# Editing an antibody Fv against a helical repeat protein

A surface that mixes charged and nonpolar side chains sets a binder two tasks. It must cover the nonpolar groups, and it must offer partners to the polar groups that lose water as the proteins meet. The target here, a tetratricopeptide repeat protein from *Curtobacterium*, presents such a surface, built mostly from helices.

Target sequence: MSEYDVLVAECVGTALEAVMRQHRGKALLANGETERAVEDFQRAVELRRTADPVLLASAEQGLAVARARVDRGSSQPKWRATGW

Starting Fv, heavy-chain and light-chain variable domains: VH: QVQLVQSGAEVKKPGSSVKVSCKASGGNSRLYLLHWVRQAPGQGLEWMGIIISTYDTAYYNQRFKGRVTITADESTSTAYMELSSLRSEDTAVYYCARPDPESDNFDSLAVWGQGTLVTVSS VL: DIVMTQTPLSLSVTPGQPASISCRSSQSLVELDGDTLLHWYLQKPGQSPQLLIYEVSNRASGVPDRFSGSGSGTDFTLKISRVEAEDVGVYYCMQSLQSPHTFGQGTKLEIK

Predicted complex (target, then binder):
């Protein structure tokens, strides 16, 4: 774990938190830590809900990519595993 | 790979409305985020708006001042753009576009529909 | 709105020669302390736009390495080291920092 862990911790509650969470989320995806990436992107989306819509959209895309990768890591797709 | 397939060309009279559809298929076909961009003949690209379908919330370029409505139906993976009070200046190719759901690139438009020509003529 | 200005608006290039396209934004495209949200698209004749370069200098999947992007702040450049026939079309820069997304006017690249 990297300099991003320090940066995110330092930025909690500041205007920079959303940006740092998105940056760590991207790094976590690249490193295969997809479930942690979901958490960071979820928080970025929450923080950007009142921001410029295109910045919110960037965080929402990150969340969607991360979730899709978690689903591909399953032995069965989640919708099929529910049996419904 | 996700693909965006749009409805066919339309010819419309001034003052009417047009509704263009954009269906996502293949790959991760969920319509999470979708942009609309248009291009008048011989002209450049103009961003019209975006829908974030998780919240059923659309945002618009103010240049269109309430004439554009963007909606989505997640159950069919289809989005719609409706442009009302059509004028000859609205003659254009209309594209849907989105970021690649398989990429770490979140901020650019990597996947584009084939375009829908809307011709507005008297 | 952020205004994107491209130069030149038209370029005619002998195959094998380099090409350079400039894009200037009316304000910085750097997000707070992070990425620079400037992208390049190519629209080949009769086709939809396709992403070439994202975030200044990153080539999209499948884009040849003869395409490169550079720049910072408000001034950006797309370079083609050796123009080929399939590079014909209109090149657009786009910013994604603020709504509305805005594009440059386009630079038409022709062979000859």
């Amino acid at each position: 774990m990297s300099e991003y862990d320090v940066l995110v911790a330092e930025c909690v509650g500041t205007a920079l938190e959303a940006v740092m969470r998105q940056h760590r989320g991207k790094a976590l995806l690249a490193n295969g830590e997809t479930e942690r990436a979901v958490e960071d992107f979820q928080r970025a989306v929450e923080l950007r809900r009142t921001a410029d819509p295109v910045l919110l959209a960037s965080a929402e895309q990150g969340l969607a990519v991360a979730r899709a990768r978690v689903d591909r890591g399953s032995s069965q797709p989640k919708w099929r595993a529910t049996g419904w | 790979q996700v693909q965006l397939v749009q409805s066919g060309a339309e010819v419309k009279k001034p003052g009417s409305s047009v509704k263009v559809s954009c269906k996502a298929s293949g790959g991760n076909s969920r319509l999470y985020l979708l942009h609309w961009v248009r291009q008048a003949p011989g002209q450049g690209l103009e961003w019209m708006g975006i829908i974030i379908s998780t919240y059923d919330t659309a945002y618009y370029n103010q240049r269109f001042k309430g004439r554009v409505t963007i909606t989505a139906d997640e159950s069919t993976s289809t989005a719609y753009m409706e442009l009302s009070s059509l004028r000859s200046e609205d003659t254009a190719v209309y594209y849907c576009a989105r970021p690649d759901p398989e990429s770490d690139n979140f901020d650019s438009l990597a996947v584009w529909g084939q375009g829908t020509l809307v011709t507005v003529s008297s | 709105d952020i205004v994107m200005t491209q130069t030149p608006l038209s370029l005619s290039v002998t195959p094998g020669q380099p090409a350079s396209i400039s894009c200037r934004s009316s304000q910085s495209l750097v997000e707070l302390d992070g990425d620079t949200l400037l992208h390049w698209y190519l629209q080949k004749p009769g086709q939809s736009p396709q992403l070439l370069i994202y975030e200044v200098s990153n080539r999209a999947s499948g884009v040849p390495d003869r395409f490169s992007g550079s720049g910072s702040g408000t001034d950006f450049t797309l370079k083609i080291s050796r123009v080929e026939a399939e590079d014909v079309g209109v090149y657009y820069c786009m910013q994604s920092l603020q709504s509305p997304h805005t594009f440059g006017q386009g630079t038409k690249l022709e062979i000859k």

Nothing here was measured: all structures and effects on binding are a model's predictions. Residues are numbered sequentially along each chain, without an antibody numbering scheme. Each step makes one edit in a complementarity-determining region (CDR) of the working design, meaning the best variant so far.

## Step 1: Lysine in place of light-chain Ser96

Lysine in place of light-chain Ser96 is likely to be highly detrimental to binding, relative to the starting design. This CDR-L3 serine only brushes the target's Val54, and the lysine variant cannot be placed reliably on the target. A long, charged side chain may find neither room nor a partner here. Serine stays.

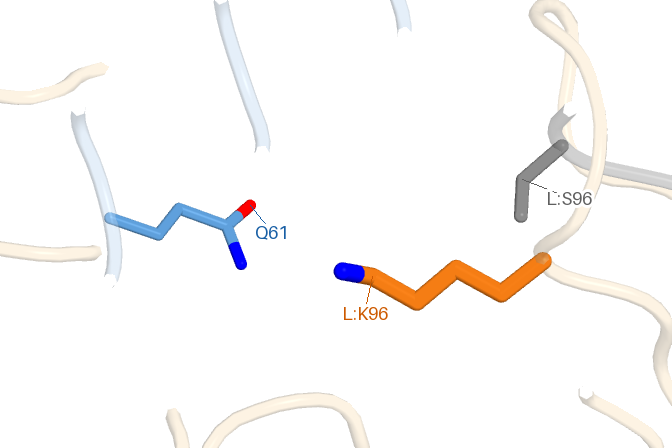
Lysine (orange) in place of light-chain Ser96 (gray), with the target's Gln61 (blue). In every panel, a dashed line is a polar contact in that particular model; the text goes by what most predictions agree on, which may be fewer bonds.

## Step 2: Leucine in place of heavy-chain Tyr59

With leucine in place of heavy-chain Tyr59, the predicted classification is strongly affinity-reducing. The CDR-H2 tyrosine rests against the target's Pro53, while the leucine variant yields no dependable complex. Aromatic rings often stack well on proline, and a branched side chain is plausibly a poor substitute for that flat face. Tyrosine is retained.

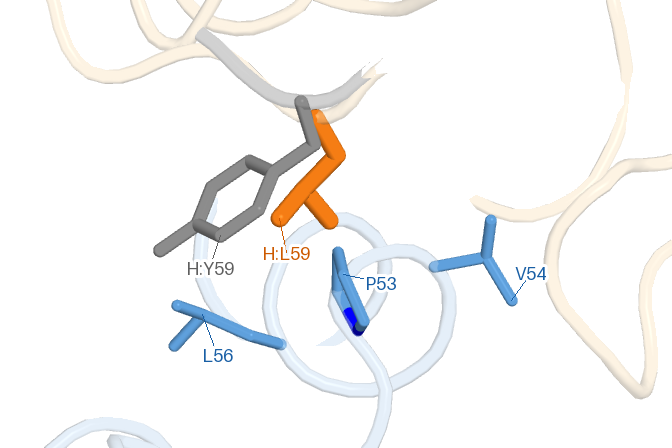
Leucine in place of heavy-chain Tyr59, overlaid on the earlier design's pose, with target residues Pro53, Val54 and Leu56.

## Step 3: Tyrosine in place of heavy-chain Ile52

The form with tyrosine in place of heavy-chain Ile52 is expected to grip the target far less tightly. Isoleucine, in CDR-H2, fits against the target's Leu56, Ala57 and Glu60. With tyrosine, the binding arrangement becomes uncertain, perhaps because the larger ring crowds a helix that is already close. The edit is dropped.

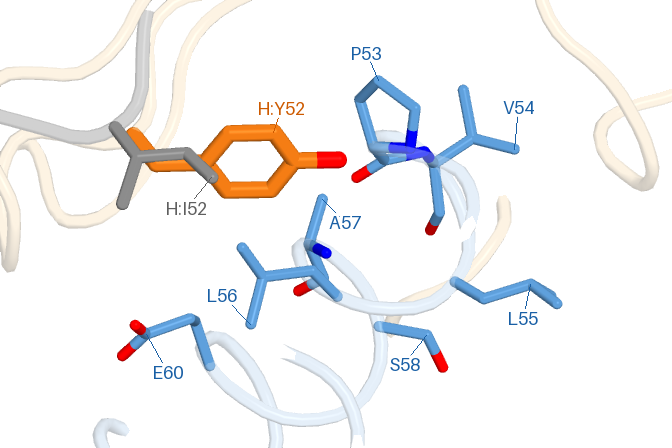
Tyrosine in place of heavy-chain Ile52, laid onto the earlier design's pose, with target residues including Leu56, Ala57 and Glu60.

## Step 4: Leucine in place of heavy-chain Asp104

Leucine in place of heavy-chain Asp104 is predicted to be highly beneficial for binding. The CDR-H3 aspartate makes only glancing contact with the target's Lys26, whereas leucine settles against the target's Leu29. Elsewhere, light-chain Leu32 gains contact with the target's Ala15.

A carboxylate is costly to remove from water unless it finds a good partner. The gain may come from exchanging a poorly paired charge for a nonpolar group of suitable shape. This variant becomes the working design.

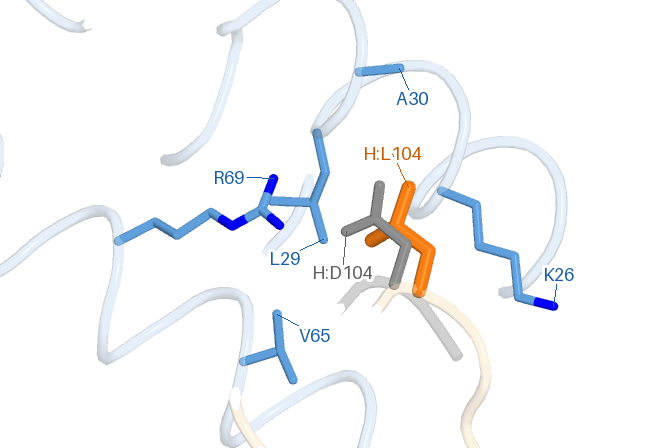
Leucine in place of heavy-chain Asp104, with target residues Lys26, Leu29, Ala30, Val65 and Arg69.

## Step 5: Arginine in place of heavy-chain Glu102

The model classes arginine in place of heavy-chain Glu102 as affinity-reducing. This CDR-H3 glutamate forms a salt bridge with the target's Arg72 and a backbone hydrogen bond with its Arg69. The new side chain merely grazes Arg69, and light-chain Leu32 loses contact with the target's Ala15. Reversing the charge beside these arginines probably trades attraction for repulsion. Glutamate stays.

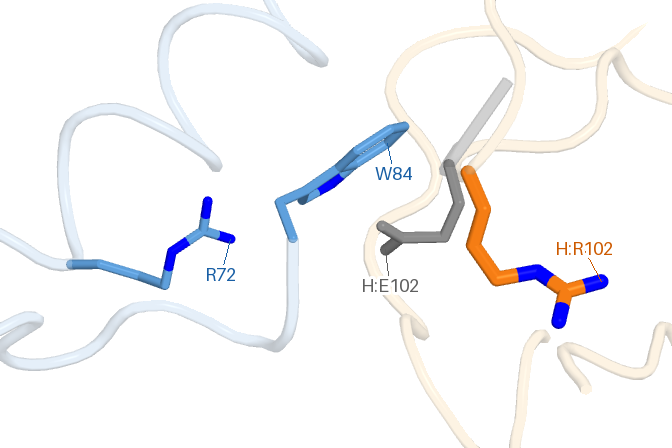
Arginine in place of heavy-chain Glu102, with target residues Arg72 and Trp84.

## Step 6: Histidine in place of light-chain Ser99

With histidine in place of light-chain Ser99, the binder is predicted to hold the target much less tightly. The CDR-L3 serine hydrogen-bonds to Asp52, in a target loop, through both backbone and side-chain interactions. No trustworthy complex emerges for histidine. Its ring can form hydrogen bonds too, but may be too bulky to reproduce the geometry of a small hydroxyl. Serine is kept.

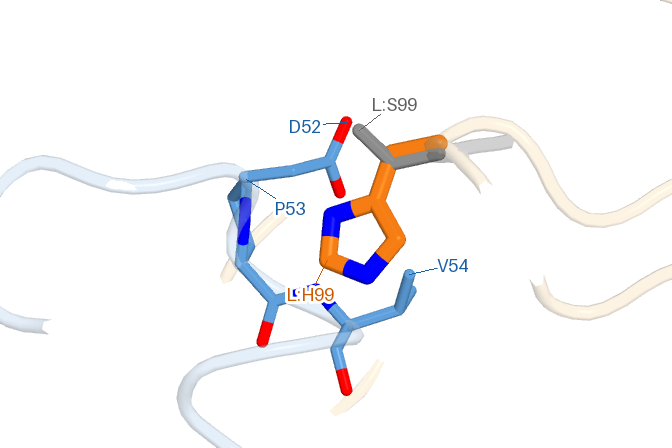
Histidine in place of light-chain Ser99, superimposed on the earlier design's pose, with target residues Asp52, Pro53 and Val54.

## Step 7: Tyrosine in place of heavy-chain Asp107

Tyrosine in place of heavy-chain Asp107 is expected to be very detrimental to binding. In the working design this CDR-H3 aspartate hydrogen-bonds to the target's Ser58; in the starting design it also pairs with the target's Lys26. The model cannot position the variant with confidence. A reasonable inference is that this polar spot suits a compact acid better than a large neutral ring. Aspartate remains.

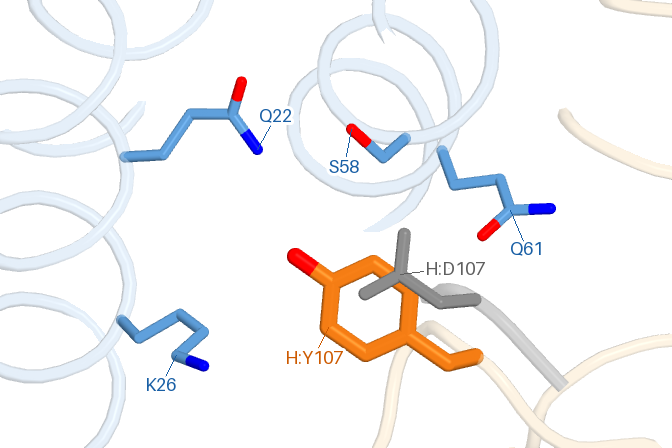
Tyrosine in place of heavy-chain Asp107, with target residues Gln22, Lys26, Ser58 and Gln61.

## Step 8: Glutamine in place of heavy-chain Phe106

Glutamine in place of heavy-chain Phe106 is computed to be strongly affinity-reducing. The CDR-H3 phenylalanine nestles among the target's Lys26, Phe41, Ser58, Gln61, Gly62 and Val65. Glycine has no side chain, so it can leave a hollow on a helix for a ring to occupy. The variant has no well-defined binding mode, which suggests that a flexible amide cannot fill this space as the ring does. Phenylalanine stays.

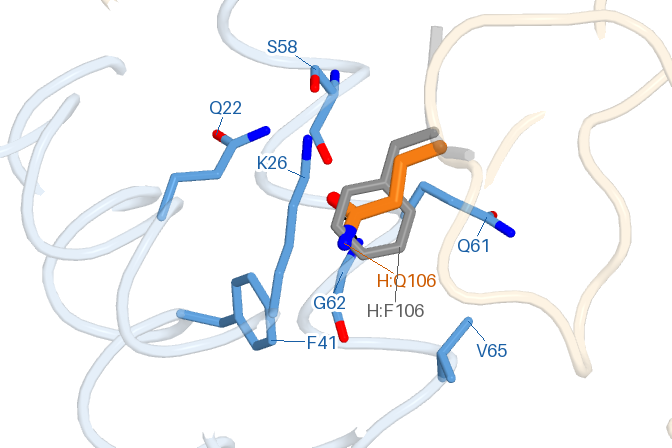
Glutamine in place of heavy-chain Phe106, with target residues including Lys26, Phe41, Gly62 and Val65.

## Step 9: Isoleucine in place of light-chain Leu32

The form with isoleucine in place of light-chain Leu32 is predicted to grip about as tightly as the working design. Leucine, in CDR-L1, touches the target's Ala15, Leu16 and Val19, while isoleucine keeps only Leu16. The lost contacts apparently matter little while a nonpolar side chain still covers that residue. With no clear gain, leucine is retained.

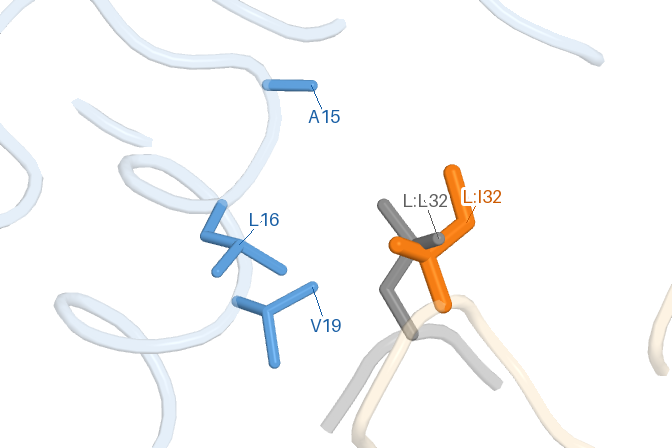
Isoleucine in place of light-chain Leu32, with target residues Ala15, Leu16 and Val19.

## Step 10: Leucine in place of heavy-chain Pro99

Leucine in place of heavy-chain Pro99 is predicted to harm binding severely. The proline lies against the target's Gln61, and the leucine variant's placement is unresolved. Because proline restricts the backbone, it may help shape CDR-H3 as well as making its own contact. The working design is unchanged.

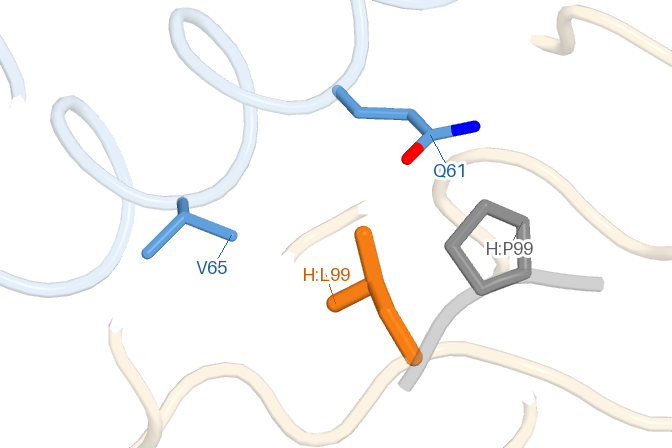
Leucine in place of heavy-chain Pro99, with target residues Gln61 and Val65.

## Step 11: Valine in place of heavy-chain Leu104

For valine in place of heavy-chain Leu104, the computed classification is strongly affinity-reducing. Both side chains reach from CDR-H3 to the target's Leu29, so the contacts do not explain the difference. Valine is shorter and branches nearer the backbone, which might loosen the fit or strain the loop. Nonpolar character alone seems insufficient, and leucine stays.

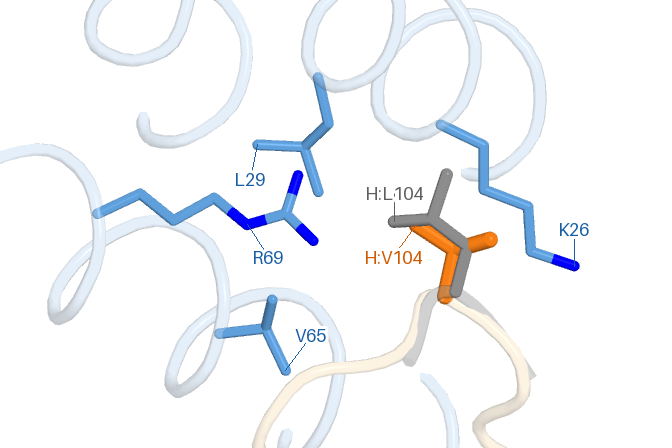
Valine in place of heavy-chain Leu104, with target residues Lys26, Leu29, Val65 and Arg69.

## Step 12: Histidine in place of light-chain Glu31

With histidine in place of light-chain Glu31, the binder is expected to grip less tightly. The CDR-L1 glutamate lies against the target's Val19 and forms a salt bridge with its Arg48; histidine contacts its Leu55 instead. Light-chain Leu32 also loses the target's Ala15.

Meanwhile, heavy-chain Tyr55 gains packing against the target's Val45 and Arg49, and a hydrogen bond to the latter. These additions apparently fail to offset the losses, of which the salt bridge may matter most. Glutamate is kept.

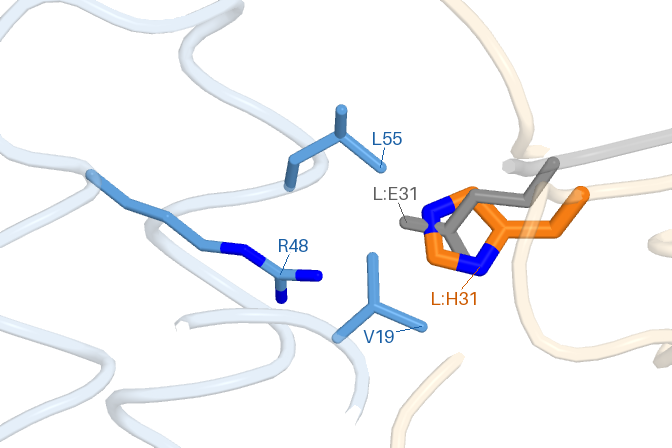
Histidine in place of light-chain Glu31, with target residues Val19, Arg48 and Leu55.

## Step 13: Arginine in place of heavy-chain Tyr55

Arginine in place of heavy-chain Tyr55 is predicted to benefit binding. Although this CDR-H2 tyrosine hydrogen-bonds to the target's Glu60 in the starting design, it scarcely reaches that residue in the working design. Arginine lies against Glu60 and forms a salt bridge with it. It also approaches the target's positively charged Arg49, but the new attraction seems to outweigh that repulsion. The edit joins heavy-chain Leu104 in the working design.

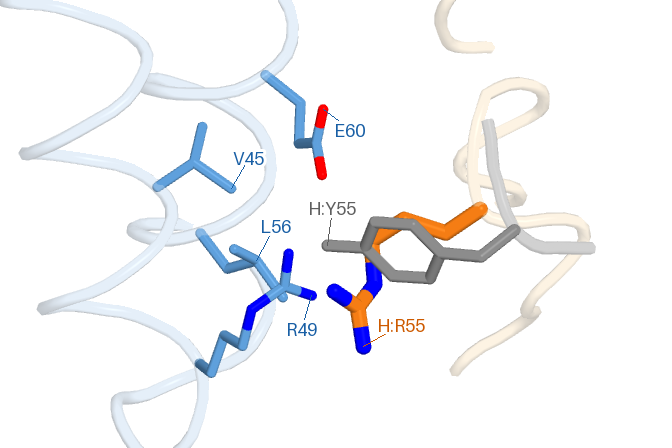
Arginine in place of heavy-chain Tyr55, with target residues Val45, Arg49, Leu56 and Glu60.

## Step 14: Valine in place of light-chain His101

The model classes valine in place of light-chain His101 as affinity-enhancing. The CDR-L3 histidine presses against the target's Val54, whereas valine only skims it, so direct contacts do not account for the gain. A smaller nonpolar residue might ease crowding or avoid burying a polar ring. The edit is carried forward.

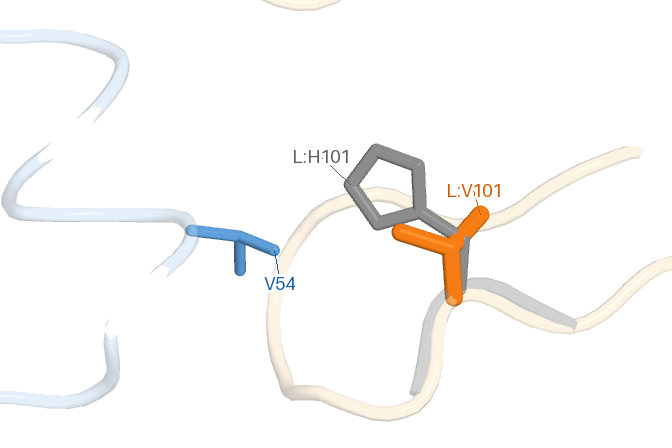
Valine in place of light-chain His101, with the target's Val54.

## Step 15: Aspartate in place of heavy-chain Phe106

The form with aspartate in place of heavy-chain Phe106 is predicted to grip far less tightly. The new CDR-H3 acid forms a salt bridge with the target's Lys26, hydrogen-bonds to its Ser58 and still touches its Gln61. However, the ring's contacts with the target's Phe41, Gly62 and Val65 disappear.

The losses extend further. Light-chain Asp35 gives up its own salt bridge to the target's Lys26, heavy-chain Glu102 its backbone hydrogen bond to the target's Arg69, and light-chain Leu32 its contact with the target's Val19. Together with the glutamine variant, this suggests that polar interactions do not replace the ring's packing. Phenylalanine remains.

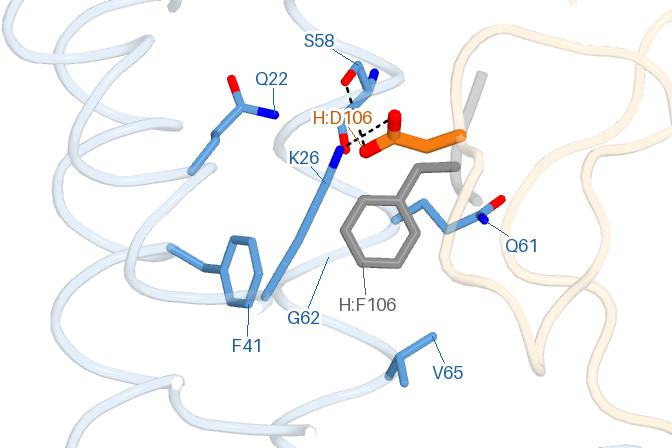
Aspartate in place of heavy-chain Phe106, with target residues including Lys26, Phe41, Ser58 and Gln61.

## The resulting design

The best design overall carries leucine in place of heavy-chain Asp104, arginine in place of heavy-chain Tyr55 and valine in place of light-chain His101. It is predicted to bind far better than the start, and its interface is modelled with confidence.

Final Fv: VH: QVQLVQSGAEVKKPGSSVKVSCKASGGNSRLYLLHWVRQAPGQGLEWMGIIISTRDTAYYNQRFKGRVTITADESTSTAYMELSSLRSEDTAVYYCARPDPESLNFDSLAVWGQGTLVTVSS VL: DIVMTQTPLSLSVTPGQPASISCRSSQSLVELDGDTLLHWYLQKPGQSPQLLIYEVSNRASGVPDRFSGSGSGTDFTLKISRVEAEDVGVYYCMQSLQSPVTFGQGTKLEIK

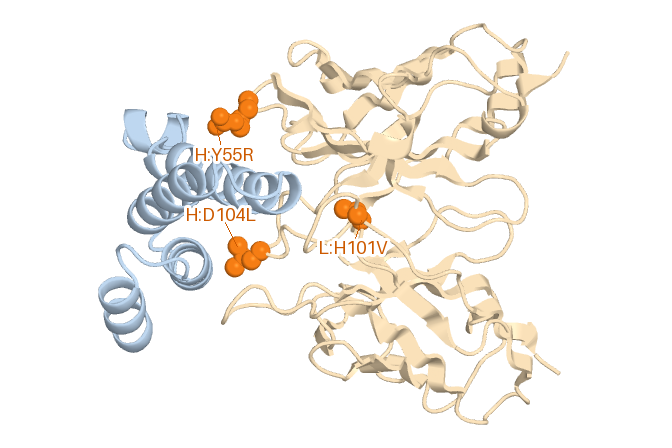
The whole final complex, with the target pale blue, the binder pale orange and the side chains that differ from the start as orange spheres.

## What this target wants from a binder

The predictions favor closely fitted packing: a phenyl ring at heavy-chain 106 against the target's Phe41, Gly62 and Val65, and leucine at heavy-chain 104 against its Leu29. They also favor keeping heavy-chain Ile52, Tyr59 and Pro99. Light-chain 101 does better with valine than histidine, while light-chain 32 accepts leucine or isoleucine.

Around this packing, they favor complementary polar groups. Glutamates at heavy-chain 102 and light-chain 31 meet the target's Arg72 and Arg48, and arginine at heavy-chain 55 meets its Glu60. The compact heavy-chain Asp107 and light-chain Ser99 supply hydrogen bonds to its Ser58 and Asp52.

They disfavor bulkier replacements at heavy-chain 52 and 107 or light-chain 96 and 99, loss of the acids that face target arginines, and valine at heavy-chain 104. A small polar or charged side chain at heavy-chain 106 is predicted to be a poor exchange, even when it forms a salt bridge of its own.